# Nanobody design review: a MoaD/ThiS family protein from Hellea

The target is a MoaD/ThiS family protein from Hellea, possibly a single domain of it, and the binder is a 124-residue nanobody.

Target sequence: MITILFFGNLGDIFPTMEISLPPSVITIEDLTLWLSENMFISEKTLLKKGNRISINKNIITGNVSLKDGDEIAFMSPLSGG

Starting design: QVQLQESGGGLVQAGESLRLSCAASGGTFTIAYMGWFRQAPGKEREFVASINSNGRTAYAMDFVKGRFTISRDNSKNTLYLQMNSLKPEDTAVYYCAAVVSSDSPGRRIYKGYWGQGTQVTVSS

Here is the predicted structure of the unmutated complex.
Amino acid sequence: MITILFFGNLGDIFPTMEISLPPSVITIEDLTLWLSENMFISEKTLLKKGNRISINKNIITGNVSLKDGDEIAFMSPLSGG
Amino acid sequence: QVQLQESGGGLVQAGESLRLSCAASGGTFTIAYMGWFRQAPGKEREFVASINSNGRTAYAMDFVKGRFTISRDNSKNTLYLQMNSLKPEDTAVYYCAAVVSSDSPGRRIYKGYWGQGTQVTVSS
Repeated sequence: MITILFFGNLGDIFPTMEISLPPSVITIEDLTLWLSENMFISEKTLLKKGNRISINKNIITGNVSLKDGDEIAFMSPLSGG
Repeated sequence: QVQLQESGGGLVQAGESLRLSCAASGGTFTIAYMGWFRQAPGKEREFVASINSNGRTAYAMDFVKGRFTISRDNSKNTLYLQMNSLKPEDTAVYYCAAVVSSDSPGRRIYKGYWGQGTQVTVSS
């Protein structure tokens, strides 16, 4: 089971989700593709310039591996308040 | 069991407008958000716009937002896409999509559903 959180403008649209980690989802890139195919959250929306990803409260770069119990947050920057 | 029914597609000339509709029905469900996607021949399906239950919207790019407007009618579980100033590059099959949850205590199960698609063809 993983938890997916959305902050900033993303959080205004998408709810916190708990999902069973599908066998096909091994890395963060696999997760973003899975969300686009199954939850209709486009990769362009998730990975818009300025957006950040954290796993277990640690900002990540690159294609990091996921494991059961991970907390993944997609964060859009706040602009204009 | 959720069913999505698109309508409003067709053949139009560049510069004209179309309004797409998508009605959601079937069983007991709560819609978390809905959206429109499109797929042109030989290309991958791409995001166009989405709207959540509170009326908050997101658009794929600023230029689409200036020509396309997503909206919904909460009382009818119906999603709309107003497409103005249509261009030949807007030619695609347009798909409605919805993410729903069951109203089960202690369960937050989300499931996505696609509509059948409706063809939009814009001739120059």

The starting design has no reliably predicted position on the target. All structures and outcomes here are computed, and none has been confirmed by experiment. Residues are numbered sequentially along each chain, without an antibody numbering scheme. Each trial mutates the parent, meaning the best design so far.

## CDR2 and CDR3 near the target's Ile13 and Phe40

Trial 1 is Arg56Ser in CDR2, and the variant's predicted affinity is higher than the parent's. The nanobody now settles into a pose, although Ser56 makes no persistent contact with the target. The benefit may come from removing a long, charged side chain, but the contacts cannot establish this. Ser56 is carried forward.

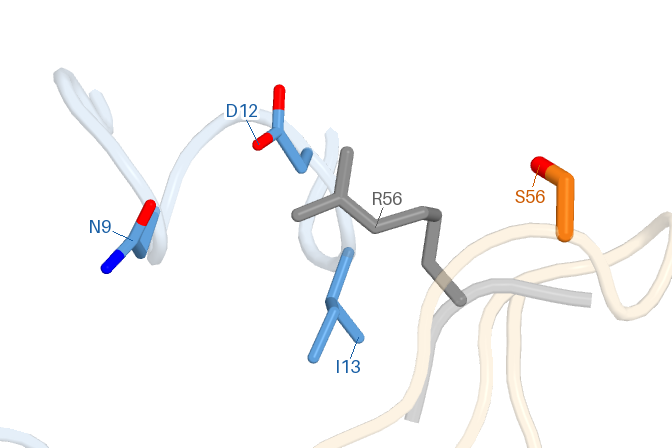
Arg56Ser near the target's Asn9, Asp12 and Ile13, with the old side chain gray, the new one orange and target residues blue. Only one of the repeated predictions is pictured each time, with dashes for its possible hydrogen bonds; the text goes by what most predictions agree on, which may be fewer bonds.

Trial 2, Tyr113Glu in CDR3, weakens the modelled interface. Tyr113 only grazes the target's Phe40, yet with glutamate the pose becomes uncertain. A charge may be poorly tolerated beside that nonpolar ring.

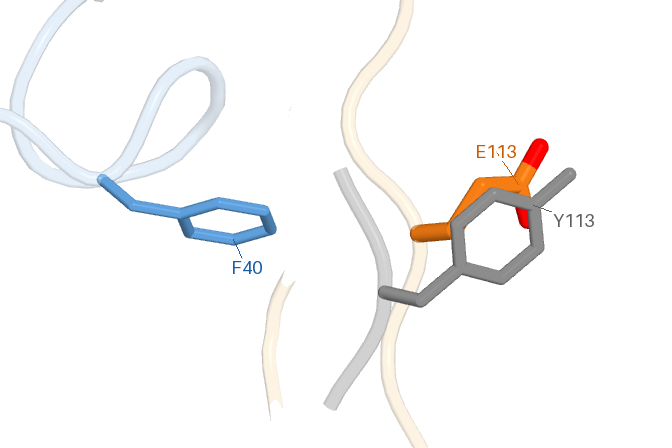
Tyr113Glu beside the target's Phe40.

With Asn52Asp in CDR2, trial 3, predicted binding comes out weaker than for the parent. Asn52 lies against the target's Ile13 and hydrogen-bonds to the backbone of Asp12, whereas the variant has no dependable placement. Aspartate lacks the amide's hydrogen-bond donor and brings negative charge near an acidic residue, and either could be responsible.

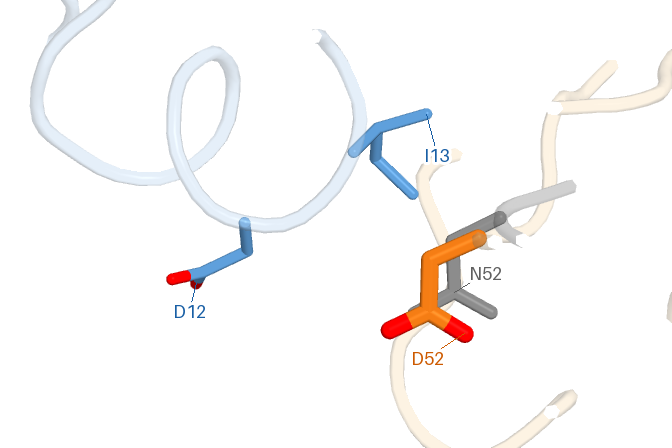
Asn52Asp with the target's Asp12 and Ile13.

Swapped into CDR3 in trial 4, Arg107Pro leaves predicted binding about the same. Arginine brushes the target's Met1 and Glu18, and proline brushes Glu18 alone. This side chain appears to contribute little, and the parent keeps Arg107.

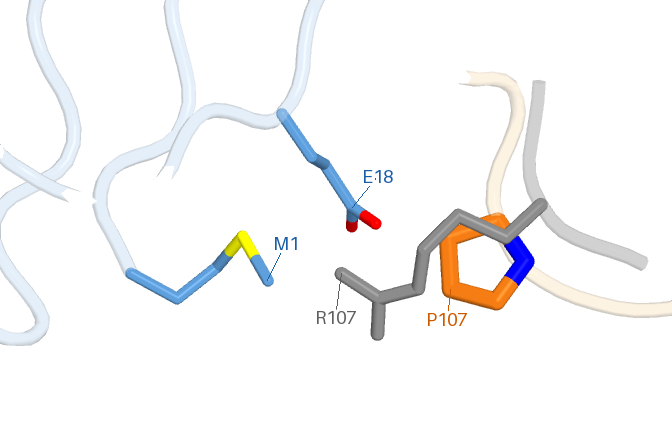
Arg107Pro near the target's Met1 and Glu18.

Per the model, binding moves downward after Ala58Ser in CDR2, trial 5. Both residues make only glancing contact with the target's Ile13. Nearby, the binder's Asn52 gains a hydrogen bond to the Ile13 backbone, while its Thr57 and Tyr59 leave the target's Asp12 and Thr45, respectively. A polar hydroxyl is plausibly a poor neighbor for isoleucine.

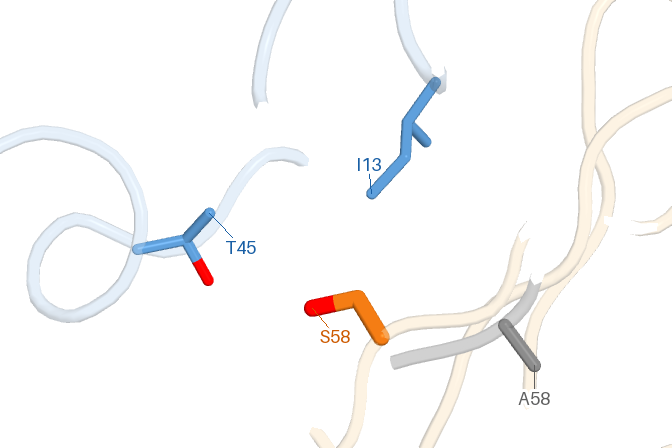
Ala58Ser with the target's Ile13 and Thr45, the old binder laid onto the new pose.

Trial 6 is Tyr113Phe, whose predicted affinity roughly matches the parent's. Phenylalanine skims the target's Phe40 just as tyrosine does, so the hydroxyl seems dispensable. Tyr113 stays.

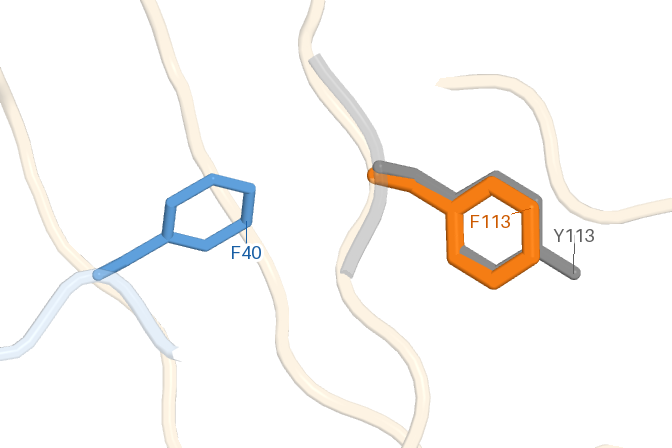
Tyr113Phe beside the target's Phe40.

## The tyrosines facing the target's Pro15, Met17 and Met39

The model says that trial 7, Tyr110Val in CDR3, greatly weakens the interface. Tyr110 rests on the target's Pro15, Met17 and Met39, and with valine the nanobody has no well-defined pose. Valine is hydrophobic but probably too short to span this patch.

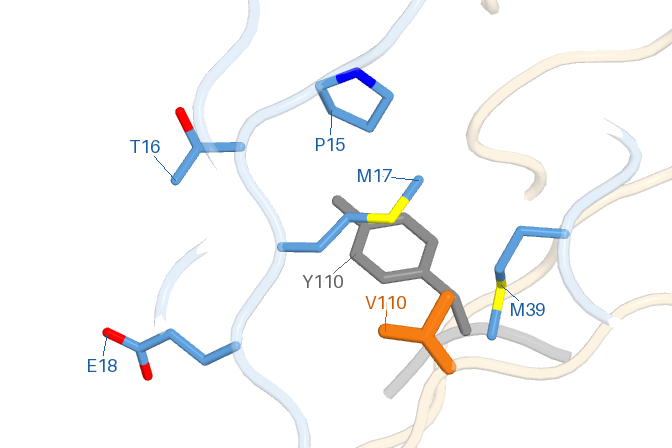
Tyr110Val with the target's Pro15, Met17 and Met39.

With Tyr110Ser, trial 8, computed binding comes out far weaker than for the parent. The pose is again unresolved. Serine offers a hydroxyl without a ring, which suggests that tyrosine's broad face is what the proline and methionines need.

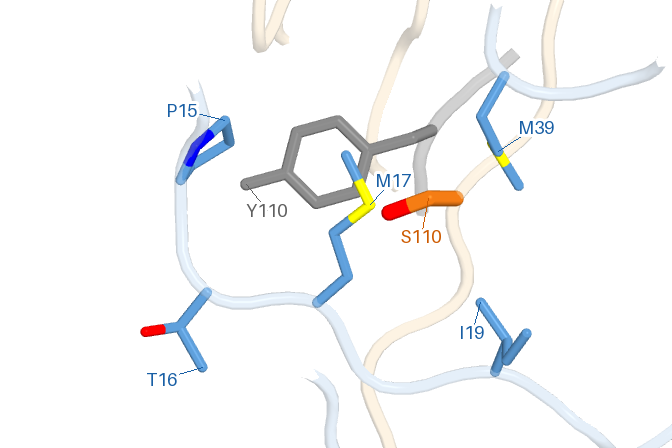
Tyr110Ser with the target's Pro15, Met17 and Met39.

In trial 9, Tyr33Leu in CDR1 severely impairs predicted binding. Tyr33 nestles among the target's Phe14, Pro15, Met17, Met39 and Ile41 and hydrogen-bonds to the Met39 backbone. The leucine variant cannot be placed with confidence, perhaps because leucine supplies neither the flat ring nor the hydroxyl.

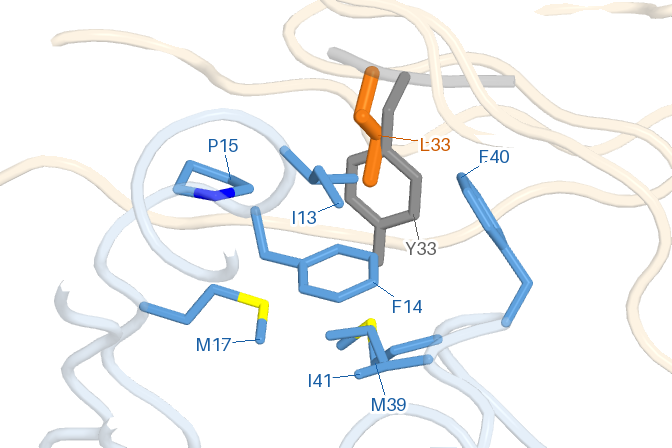
Tyr33Leu among the target's Phe14, Pro15, Met17, Met39 and Ile41.

## Around the target's Ile13, Phe14 and Phe40

After Ala58Leu, trial 10, modelled binding moves sharply upward. Where alanine scarcely reaches the target's Ile13, leucine sits against both Ile13 and Phe14. In CDR3, the binder's Arg108 gains contact with the target's Thr16 and Met17, plus a backbone-to-backbone hydrogen bond with Glu18.

The binder's Thr57, Tyr59 and Met61 lose their respective contacts with Asp12, Thr45 and Lys44, evidently an affordable trade. Taken with the serine result, this suggests that position 58 favors nonpolar bulk. Leu58 joins Ser56 in the parent.

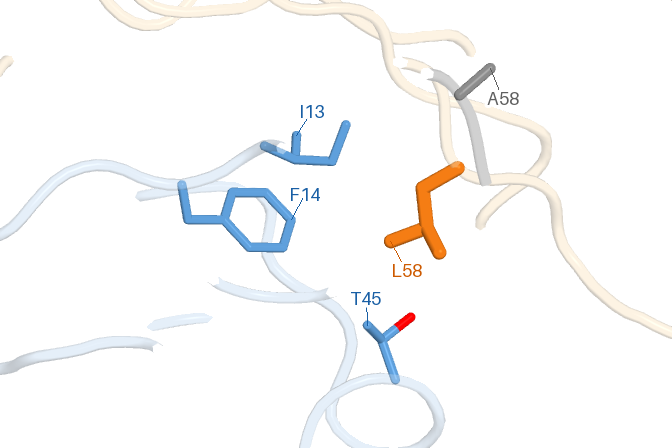
Ala58Leu with the target's Ile13, Phe14 and Thr45.

Trial 11 is Tyr113Gln, and its predicted affinity is lower than the parent's. Glutamine keeps the faint contact with the target's Phe40. Elsewhere, the binder's Leu58 picks up the target's Thr45, and its Arg108 loses a salt bridge to Glu18. Since neutral glutamine and charged glutamate both fall short while phenylalanine holds level, the aromatic ring probably matters despite its marginal contact.

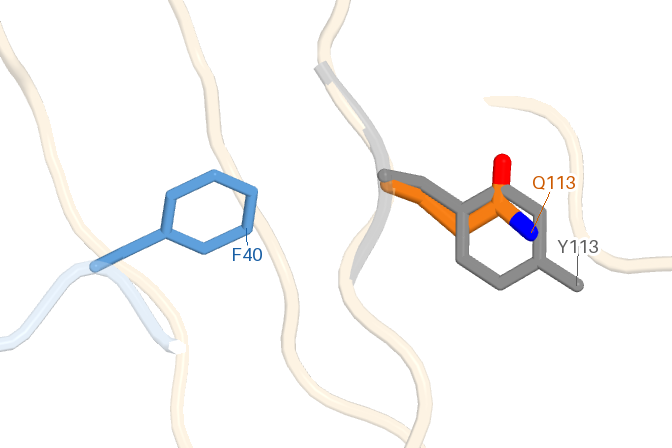
Tyr113Gln beside the target's Phe40.

Trial 12, Ser50His in CDR2, strengthens the computed interface. Serine makes only a light contact with the target's Ile13. Histidine lies against Phe14 and Phe40 and hydrogen-bonds to the Phe40 backbone. Its ring seems well suited to a spot that offers both aromatic surfaces and a polar backbone group. His50 is kept along with Ser56 and Leu58.

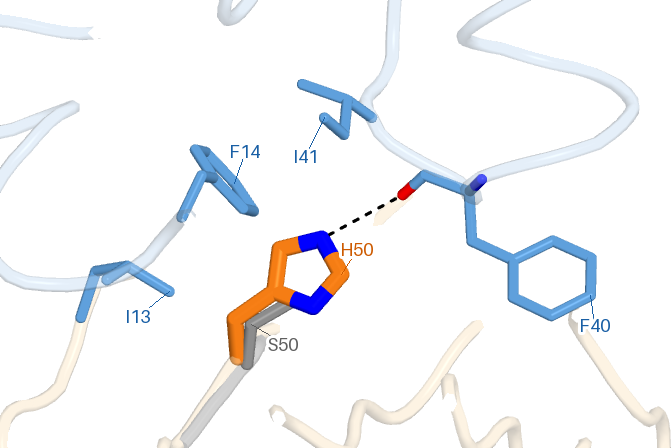
Ser50His with the target's Ile13, Phe14 and Phe40.

## Along the target's Pro15 to Glu18 and Met39

With Arg108Gln in CDR3, trial 13, predicted binding comes out weaker than for the parent. Arg108 runs along the target's Thr16, Met17 and Glu18 and pairs its backbone with that of Glu18. Glutamine holds no lasting contact. Because even the backbone bond disappears, arginine's length and positive charge may help keep the loop against this acidic strand.

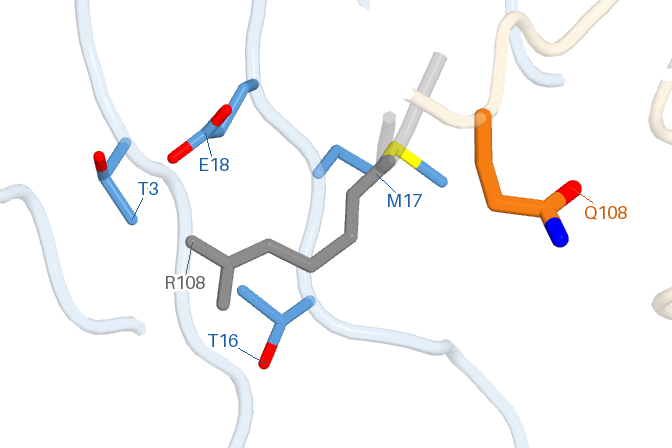
Arg108Gln along the target's Thr16, Met17 and Glu18.

Swapped into CDR3 in trial 14, Val99Met badly impairs modelled binding. Both side chains contact the target's Met39 and Phe40, so the visible changes lie elsewhere. The binder's His50 and Ser56 gain contacts with Ile13 and Asp12, respectively, but Arg108 loses Thr16, Met17 and its backbone bond to Glu18. The longer methionine may shift the nanobody and pull CDR3 off the strand.

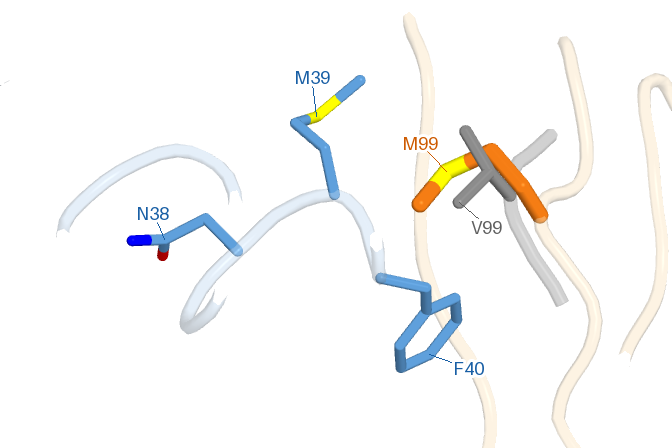
Val99Met with the target's Asn38, Met39 and Phe40.

Per the model, binding drops steeply after Tyr110Asp, trial 15. Aspartate retains the target's Met39 but gives up Pro15 and Met17, and the binder's Arg108 also loses Met17. Like valine and serine, aspartate is probably too small for the patch, and it also puts a charge on a nonpolar surface.

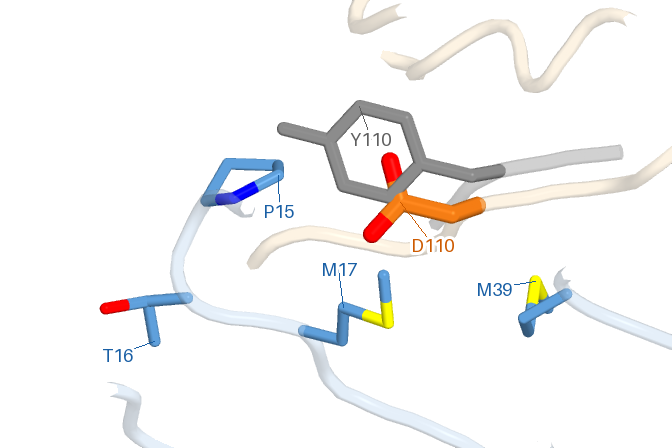
Tyr110Asp with the target's Pro15, Met17 and Met39.

Trial 16 is Tyr33Val, with a predicted affinity far below the parent's. In this parent, Tyr33 contacts the target's Phe14, Pro15 and Met17 and still hydrogen-bonds to the Met39 backbone. Valine, like leucine, leaves the pose undetermined. Hydrophobicity alone appears insufficient, although neither variant separates the ring's contribution from the hydroxyl's.

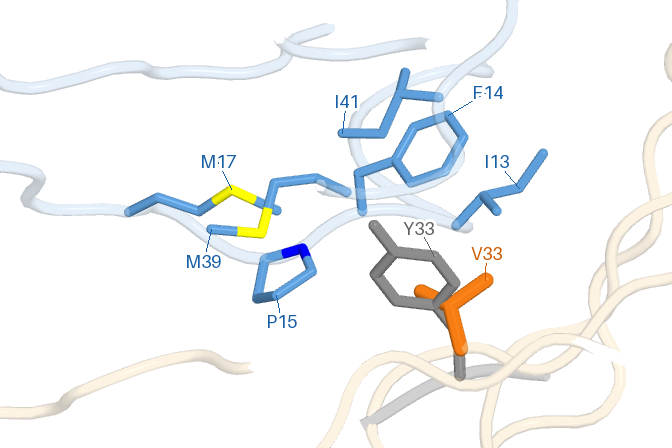
Tyr33Val among the target's Phe14, Pro15, Met17 and Met39.

## The resulting interface

The best design is Ser50His/Arg56Ser/Ala58Leu, with all its mutations in CDR2. It is predicted to bind far better than the starting design, and its interface is modelled with confidence.

Final design: QVQLQESGGGLVQAGESLRLSCAASGGTFTIAYMGWFRQAPGKEREFVAHINSNGSTLYAMDFVKGRFTISRDNSKNTLYLQMNSLKPEDTAVYYCAAVVSSDSPGRRIYKGYWGQGTQVTVSS

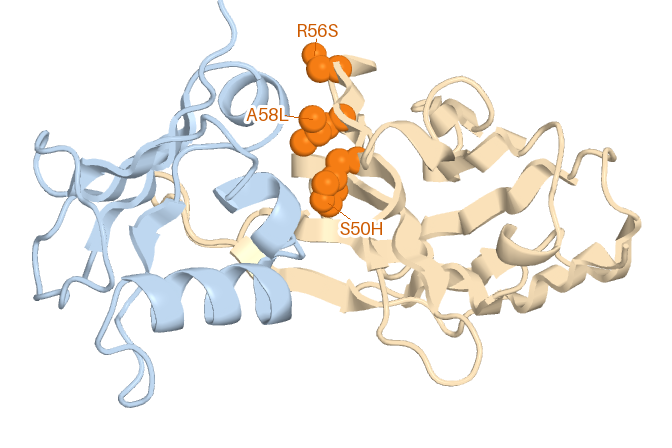
The whole final complex, with the target pale blue, the binder pale orange and side chains that differ from the start as orange spheres.

## What this target wants from a binder

The predictions favor covering a largely nonpolar surface, formed by the target's Ile13, Phe14, Pro15, Met17, Met39 and Phe40, while hydrogen-bonding to the backbone around it. On the binder, Tyr33 and Tyr110 look essential, as every smaller replacement tried causes a large predicted loss.

In CDR2, the predictions favor a sizable aliphatic side chain at 58 for the target's Ile13 and Phe14, and a hydrogen-bonding ring at 50 for Phe14 and Phe40. They also prefer a neutral amide at 52, facing the Asp12 backbone, and serine over arginine at 56.

In CDR3, they favor compact valine at 99, arginine at 108 along the target's Thr16 to Glu18, and an aromatic ring at 113. Position 107 tolerates proline. The binder's Phe37, Ala97 and Trp114 also meet the target's Phe40, and its Phe47 meets Ser42, but these positions are untested.

The changes to avoid, by these predictions, are shrinking Tyr33 or Tyr110, lengthening Val99, shortening and neutralizing Arg108, placing an acid at 52, and putting serine at 58 or a polar, nonaromatic side chain at 113.